Client: The target is a thioesterase domain-containing protein from Rhodobacterales: MNTDDESAAQSFVGYESSVFGEGSGICALNIGPQHLNRVNVLHGGFVAMLLDNGCGLAVRNDSGDPDRAVLTMSLSVNYIAPARSGRVVATGNVTGGGKSTKFASAELRTEDGTLLATASGVFKLLRE

The starting minibinder is: MSDEEIIKAFKEKLEKAKGSEEKLEAVIKELLKALKKSDLSDDEARALKSIVFLIYEKLLREL

This is the structural model for those sequences.
């Protein structure tokens, strides 16, 4: 999978971004040692970042403009289970909102389907 | 159709479509249409979609 529009954060952390259909975003990470906290599980900050990116991709996809600037206004994360290794995938979806403010949610899962965390948030689409 | 039956059906469709990005996308579009017609709650539909998307993402990566 090529990273055609990669941010510095994406390059540094190593997550992959893609979109599907109308209003879905997909963010994946192969967990490496640089992603682990001091008890050797995926750091809660990285969990939140994957969910946030999944939501933002969904919001941008829903807007119809893949280059639309989207800012996170709030993000609420529920941590359900830890992950220590392997590939994890966040799937984001728009859940509501209007022209300039969108609501989105995301779920982070392991490849075998284990739910790791959920998030909901509010996102602002900036003017072009 | 139950959640488990939907997951199984679309998992099988995705496995038959592997090796072709176009066919994989068609299966997901079919899922999205099916979910719009369903009586599932929004939460149930999102969870089901998330699980099917795991399989889709894996197969797309293997192309």
């Amino acid at each position: 999978m090529n990273t055609d529009d990669e941010s510095a954060a994406q390059s540094f952390v190593g997550y992959e971004s893609s979109v599907f259909g109308e209003g879905s975003g997909i963010c994946a990470l192969n967990i490496g040692p640089q992603h682990l906290n001091r008890v050797n599980v995926l750091h809660g900050g990285f969990v939140a970042m994957l969910l946030d990116n999944g939501c933002g991709l969904a919001v941008r996809n829903d807007s119809g403009d893949p280059d639309r600037a989207v800012l996170t206004m709030s993000l609420s994360v529920n941590y359900i289970a830890p992950a220590r290794s392997g590939r994890v995938v966040a799937t984001g979806n728009v859940t509501g909102g209007g022209k300039s403010t969108k609501f989105a949610s995301a779920e982070l899962r392991t490849e075998d389907g284990t739910l790791l965390a959920t998030a909901s948030g509010v996102f602002k689409l900036l003017r072009e | 159709m139950s959640d488990e039956e939907i997951i199984k059906a679309f998992k099988e469709k995705l496995e038959k479509a592997k090796g072709s990005e176009e066919k994989l996308e068609a299966v997901i579009k079919e899922l999205l249409k099916a979910l719009k017609k369903s009586d599932l709650s929004d939460d149930e539909a999102r969870a089901l979609k998330s699980i099917v998307f795991l399989i889709y993402e894996k197969l797309l990566r293997e192309l």

Consultant: All structures and outcomes here are computed predictions, not experimental measurements.

Client: Which binds the target more strongly, the starting binder or its K29Y variant?

Consultant: Neither; they look equivalent in the predictions, so the start remains the incumbent. On binder helix 2, lysine only grazes target F20. Tyrosine rests against that ring, but the added contact brings no evident benefit.

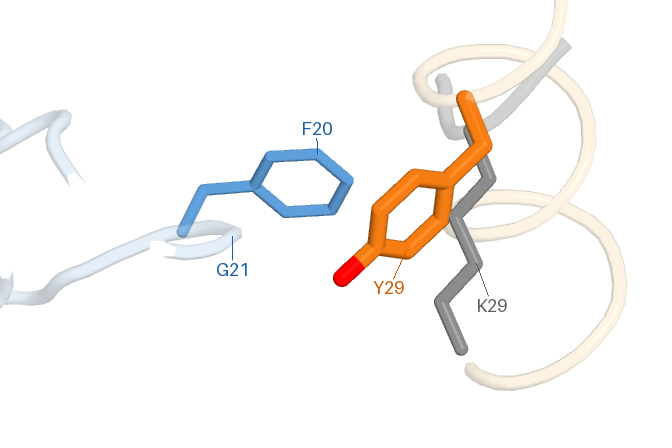
K29Y beside target F20 and G21, with the old side chain gray, the new one orange and target residues blue. These views use one predicted model apiece and draw its polar contacts as dashes; a bond that most other predictions lack is treated as absent in the text.

Client: What does I28Y do to binding?

Consultant: It impairs predicted binding. Isoleucine, also on helix 2, sits against target F20, whereas the tyrosine design has no reliable placement. The larger ring may not fit there.

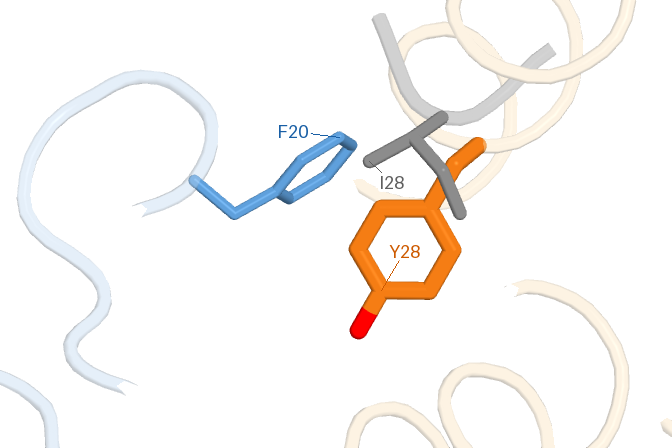
I28Y beside target F20.

Client: Is the effect of L54Q on affinity positive, negative or null?

Consultant: Negative, as modelled. On helix 3, leucine lies against target V89, R109 and T110. Glutamine leaves the binding geometry uncertain; perhaps it gives up that packing without placing its amide usefully.

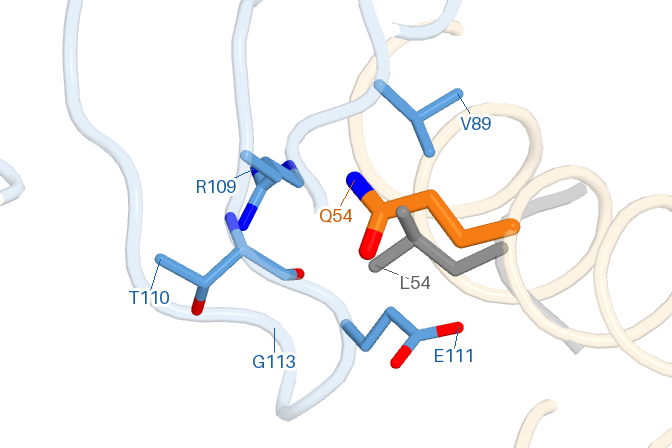
L54Q overlaid on the earlier pose, with target V89, R109 and T110.

Client: Verdict on L60T?

Consultant: Neutral, by prediction. Neither leucine nor threonine keeps steady contact with the target from this helix 3 position, which probably explains the tie.

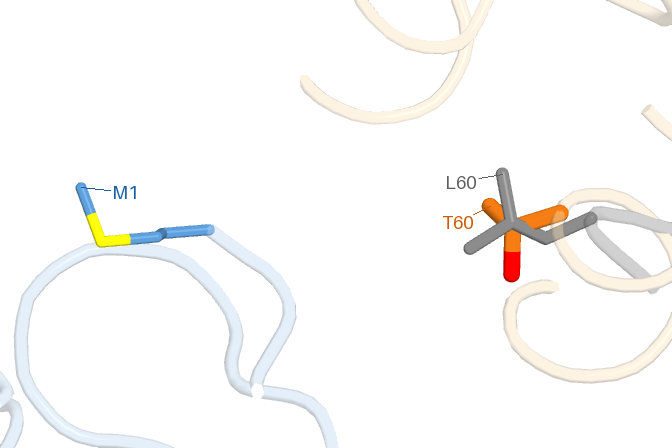
L60T with target M1.

Client: How should L54N rank against the incumbent?

Consultant: Far above it in predicted binding, so it becomes the incumbent. Asparagine keeps leucine's contact with target V89 and trades R109 and T110 for hydrogen bonds with R87, including its backbone. Being shorter than glutamine, it may hold its amide at a more suitable distance.

The binder also shifts: its R46 gains a salt bridge to target E107 while nearing the like-charged R109, and its K49 and S50 lose hydrogen bonds. The gain may reflect this whole rearrangement.

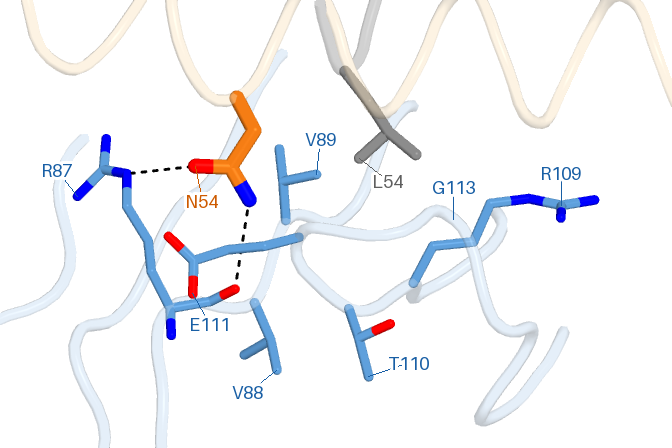
L54N with target R87, V89, R109 and T110.

Client: Can N54Y out-bind the incumbent?

Consultant: No, it is predicted to fall far short. No dependable arrangement emerges, and tyrosine is probably too bulky to reproduce asparagine's hydrogen bonds with target R87.

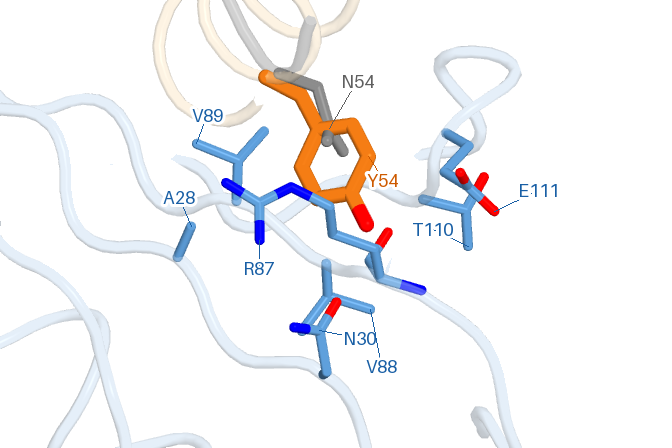
N54Y overlaid on the earlier pose, with target R87 and V89.

Client: Rank I28V against the incumbent: which binds more strongly?

Consultant: The variant is predicted to be stronger and is carried forward. Both side chains touch target F20, but the smaller valine may let the binder settle differently. Binder K49 regains a hydrogen bond to target N93, and binder F53 reaches target S24. Binder N54 gains a hydrogen bond to target E111 while giving up some contact with R87.

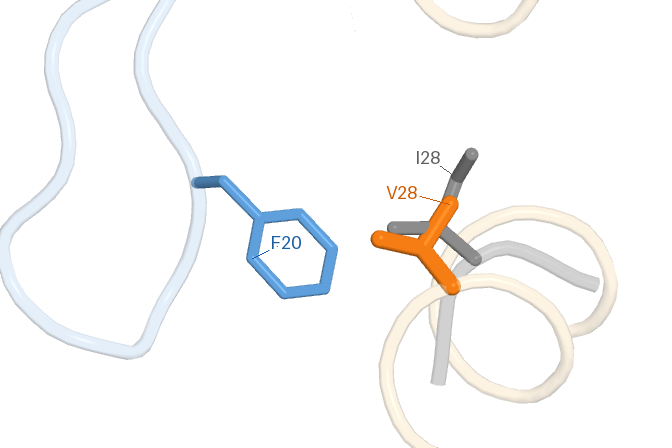
I28V beside target F20.

Client: Explain what R46G does to binding.

Consultant: It leaves modelled binding about unchanged, so arginine stays. From helix 3, arginine pairs with target E107 but lies near positive R109; glycine scarcely reaches either. Losing an attraction and a repulsion together may even out, and a new backbone hydrogen bond from binder D43 to target R109 may compensate too.

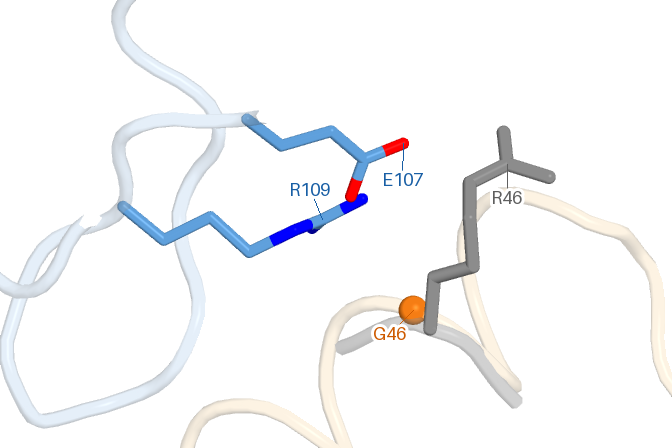
R46G with target E107 and R109.

Client: Is V28M positive, negative or null for affinity?

Consultant: Strongly negative, in the predictions. Methionine still touches target F20, but binder D43, A47 and K49 lose their respective contacts with target R109, G113 and N93. A longer side chain may push the binder out of position, consistent with the tyrosine result here.

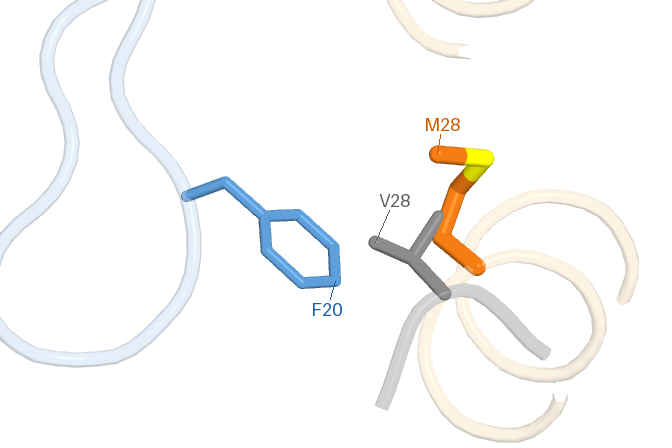
V28M beside target F20.

Client: Your verdict on Y56W?

Consultant: Neutral in predicted binding, so tyrosine stays. On helix 3 it lies against target F20 and I26, while tryptophan meets F20 and S18. Binder K49 loses its hydrogen bond to target N93, yet either aromatic seems adequate.

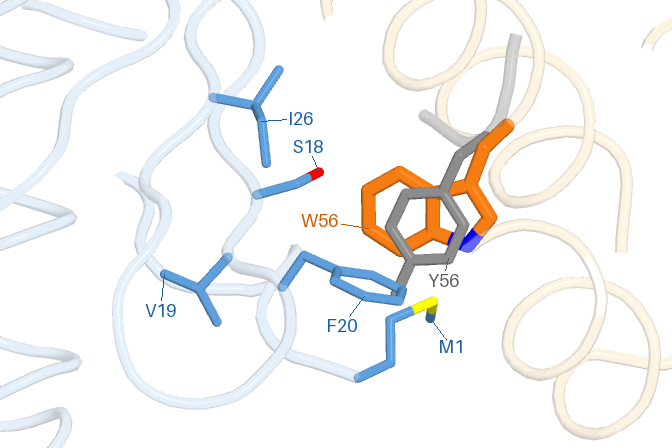
Y56W with target S18, F20 and I26.

Client: Where does N54W rank against the incumbent?

Consultant: Far below it, as computed. Asparagine hydrogen-bonds to target R87 and E111 and touches V89, while the tryptophan design finds no convincing fit. Like tyrosine, it seems too large for this polar site.

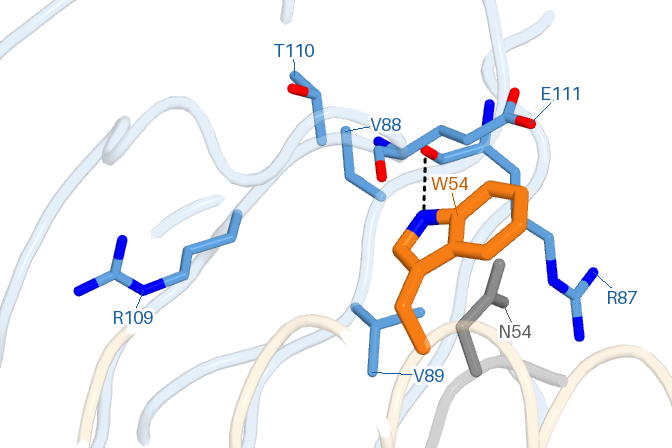
N54W with target R87, V89 and E111.

Client: Can the Y56L design out-bind the incumbent?

Consultant: No, its predicted binding is much weaker. Tyrosine covers target F20 and I26, but where leucine would sit is unclear. Since tryptophan is tolerated, the position likely needs a broad aromatic face beyond simple hydrophobicity.

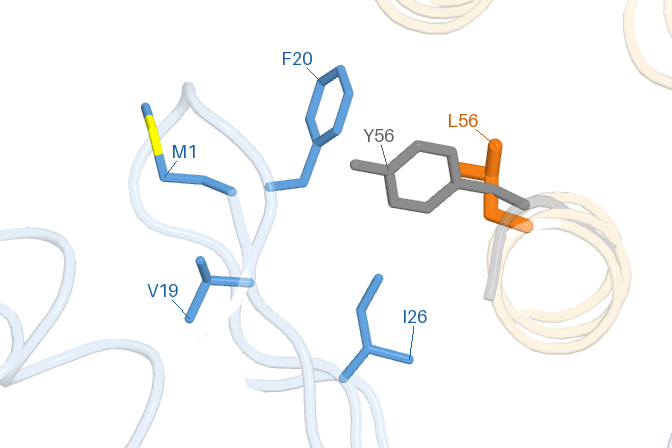
Y56L overlaid on the earlier pose, with target F20 and I26.

Client: Which binds more strongly, I51R or the incumbent?

Consultant: The incumbent, by a wide predicted margin. Isoleucine on helix 3 rests against target D112 and G113, and arginine leaves the docking unresolved. Despite the nearby acid, a long charged side chain may suit this close approach poorly.

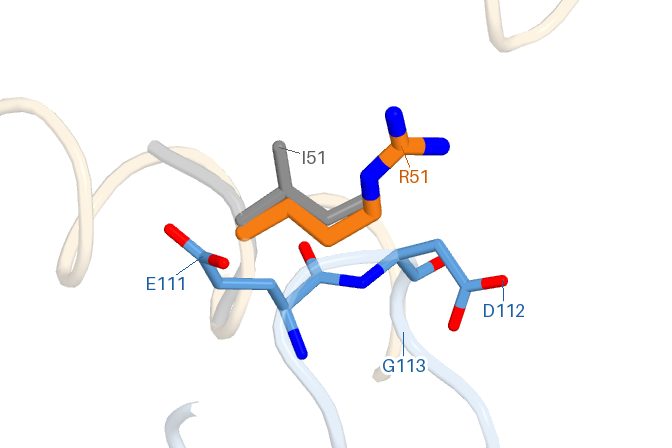
I51R overlaid on the earlier pose, with target E111, D112 and G113.

Client: What does I7K do to binding?

Consultant: It enhances predicted binding and joins the incumbent. Isoleucine on helix 1 has no lasting target contact, whereas lysine reaches the backbone of target loop residue D112 and forms a hydrogen bond. That extra attachment plausibly outweighs the lost bond between binder K49 and target N93.

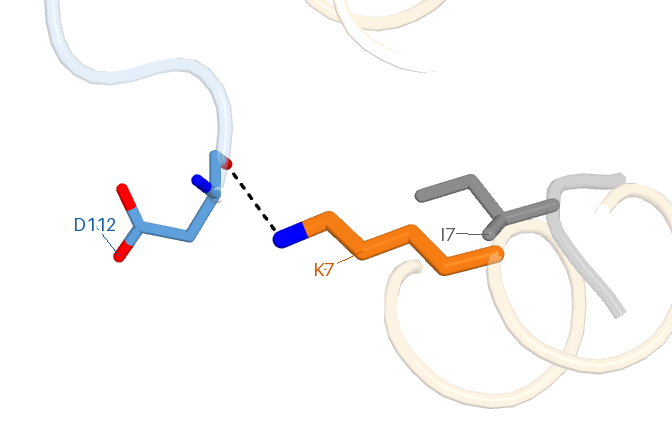
I7K beside target D112.

Client: Is the effect of R61K positive, negative or null?

Consultant: Null for computed affinity, so arginine stays. Near the end of helix 3, lysine still touches target E16 but exchanges the salt bridge for a hydrogen bond to the S17 backbone. Binder E57 also trades target I26 and R87 for S18. These exchanges appear to balance.

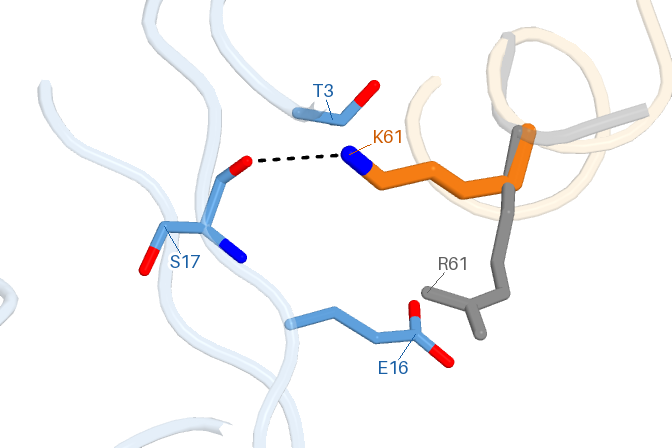
R61K with target E16 and S17.

Client: Verdict on A47L?

Consultant: Detrimental, the predictions say. Both residues touch target G113 from helix 3, but with leucine, binder D43, E57 and K58 lose their salt bridges to target R109, R87 and E111. The added bulk may displace the helix, and contacts gained elsewhere apparently cannot compensate.

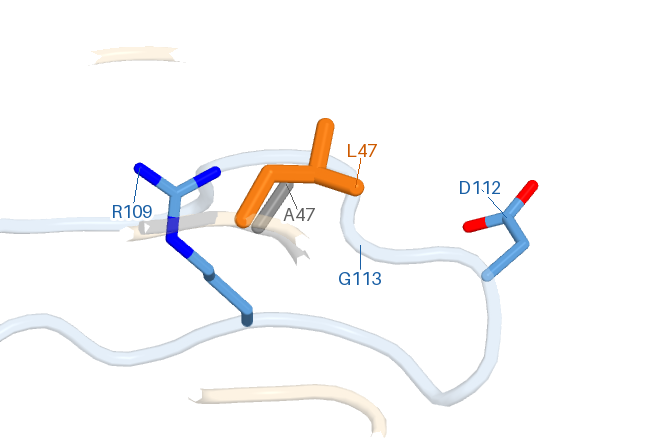
A47L with target R109, D112 and G113.

Client: How does I51R rank now that the incumbent carries K7?

Consultant: Below the incumbent in modelled binding. This time arginine lies against target D112 and G113, as isoleucine does, but binder K7 loses its hydrogen bond to target D112. That cannot be the whole explanation, since arginine also fares poorly without K7.

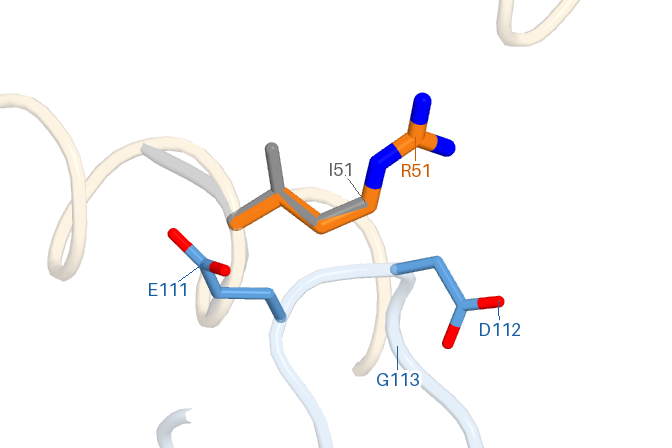
I51R with target E111, D112 and G113.

Client: Can K58L out-bind the incumbent?

Consultant: No, it is expected to bind far more weakly. Lysine on helix 3 lies along target R87 and forms a salt bridge with E111. The leucine design cannot be placed with confidence, possibly because it lacks that charge pairing.

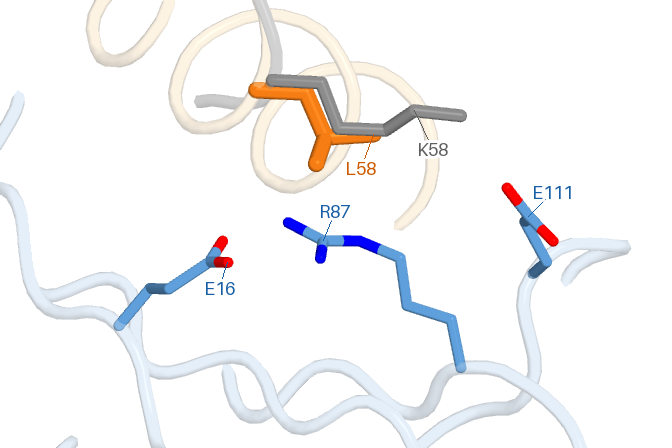
K58L overlaid on the earlier pose, with target E16, R87 and E111.

Client: Rank E57L against the incumbent.

Consultant: The variant appears stronger in the predictions and takes over. Glutamate on helix 3 touches target I26 and pairs with R87, but also sits against the negative E16. Leucine contacts target E16 and S17 without a charge. Relieving that repulsion may be worth more than the salt bridge.

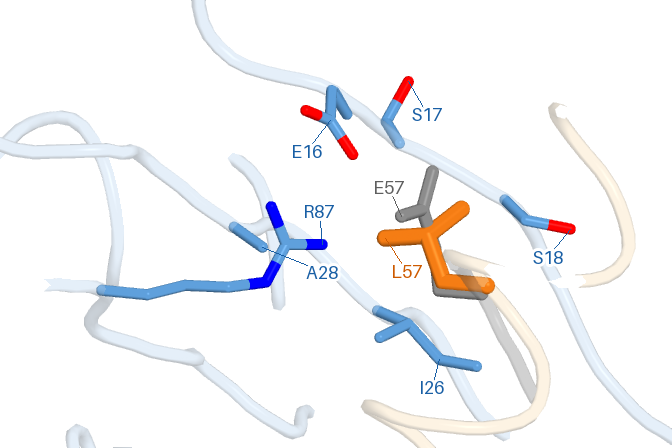
E57L with target E16, S17, I26 and R87.

Client: Which design is best overall?

Consultant: The one carrying I7K, I28V, L54N and E57L, which has a confidently modelled interface and is predicted to bind far better than the start: MSDEEIKKAFKEKLEKAKGSEEKLEAVVKELLKALKKSDLSDDEARALKSIVFNIYLKLLREL

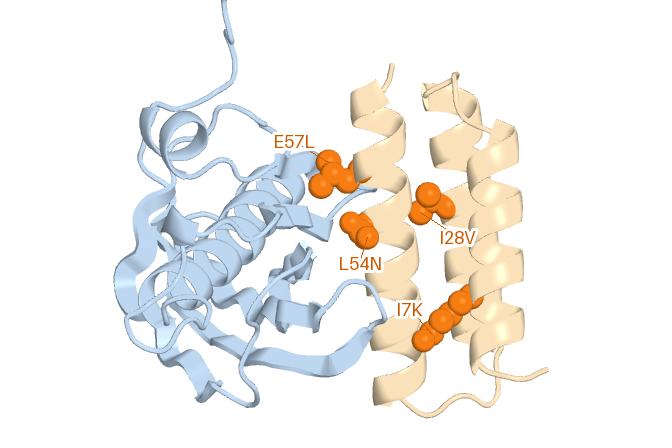
The final complex, with the target pale blue, the binder pale orange and side chains that differ from the start as orange spheres.

Client: What does this target want from a binder?

Consultant: The predictions favor hydrophobic cover on its strands, bordered by well-placed polar contacts. Target F20 is surrounded by binder positions 25, 28, 29 and 32 and by the binder aromatics F53 and Y56, which also cover target I26. In the binder, a small valine does best at 28, and 56 favors an aromatic ring.

On the polar side, they favor a compact asparagine at binder 54 and a lysine at 58, both engaging target R87 and E111. Around target D112 and G113, they favor alanine at binder 47, isoleucine at 51 and a lysine reaching from 7. Beside target E16, leucine at binder 57 is preferred to an acid.

Binder positions 29, 46, 60 and 61 tolerate the changes tried. The predictions argue against extra bulk at 28, 47 or 54, arginine at 51, and giving up either the ring at 56 or the positive charge at 58.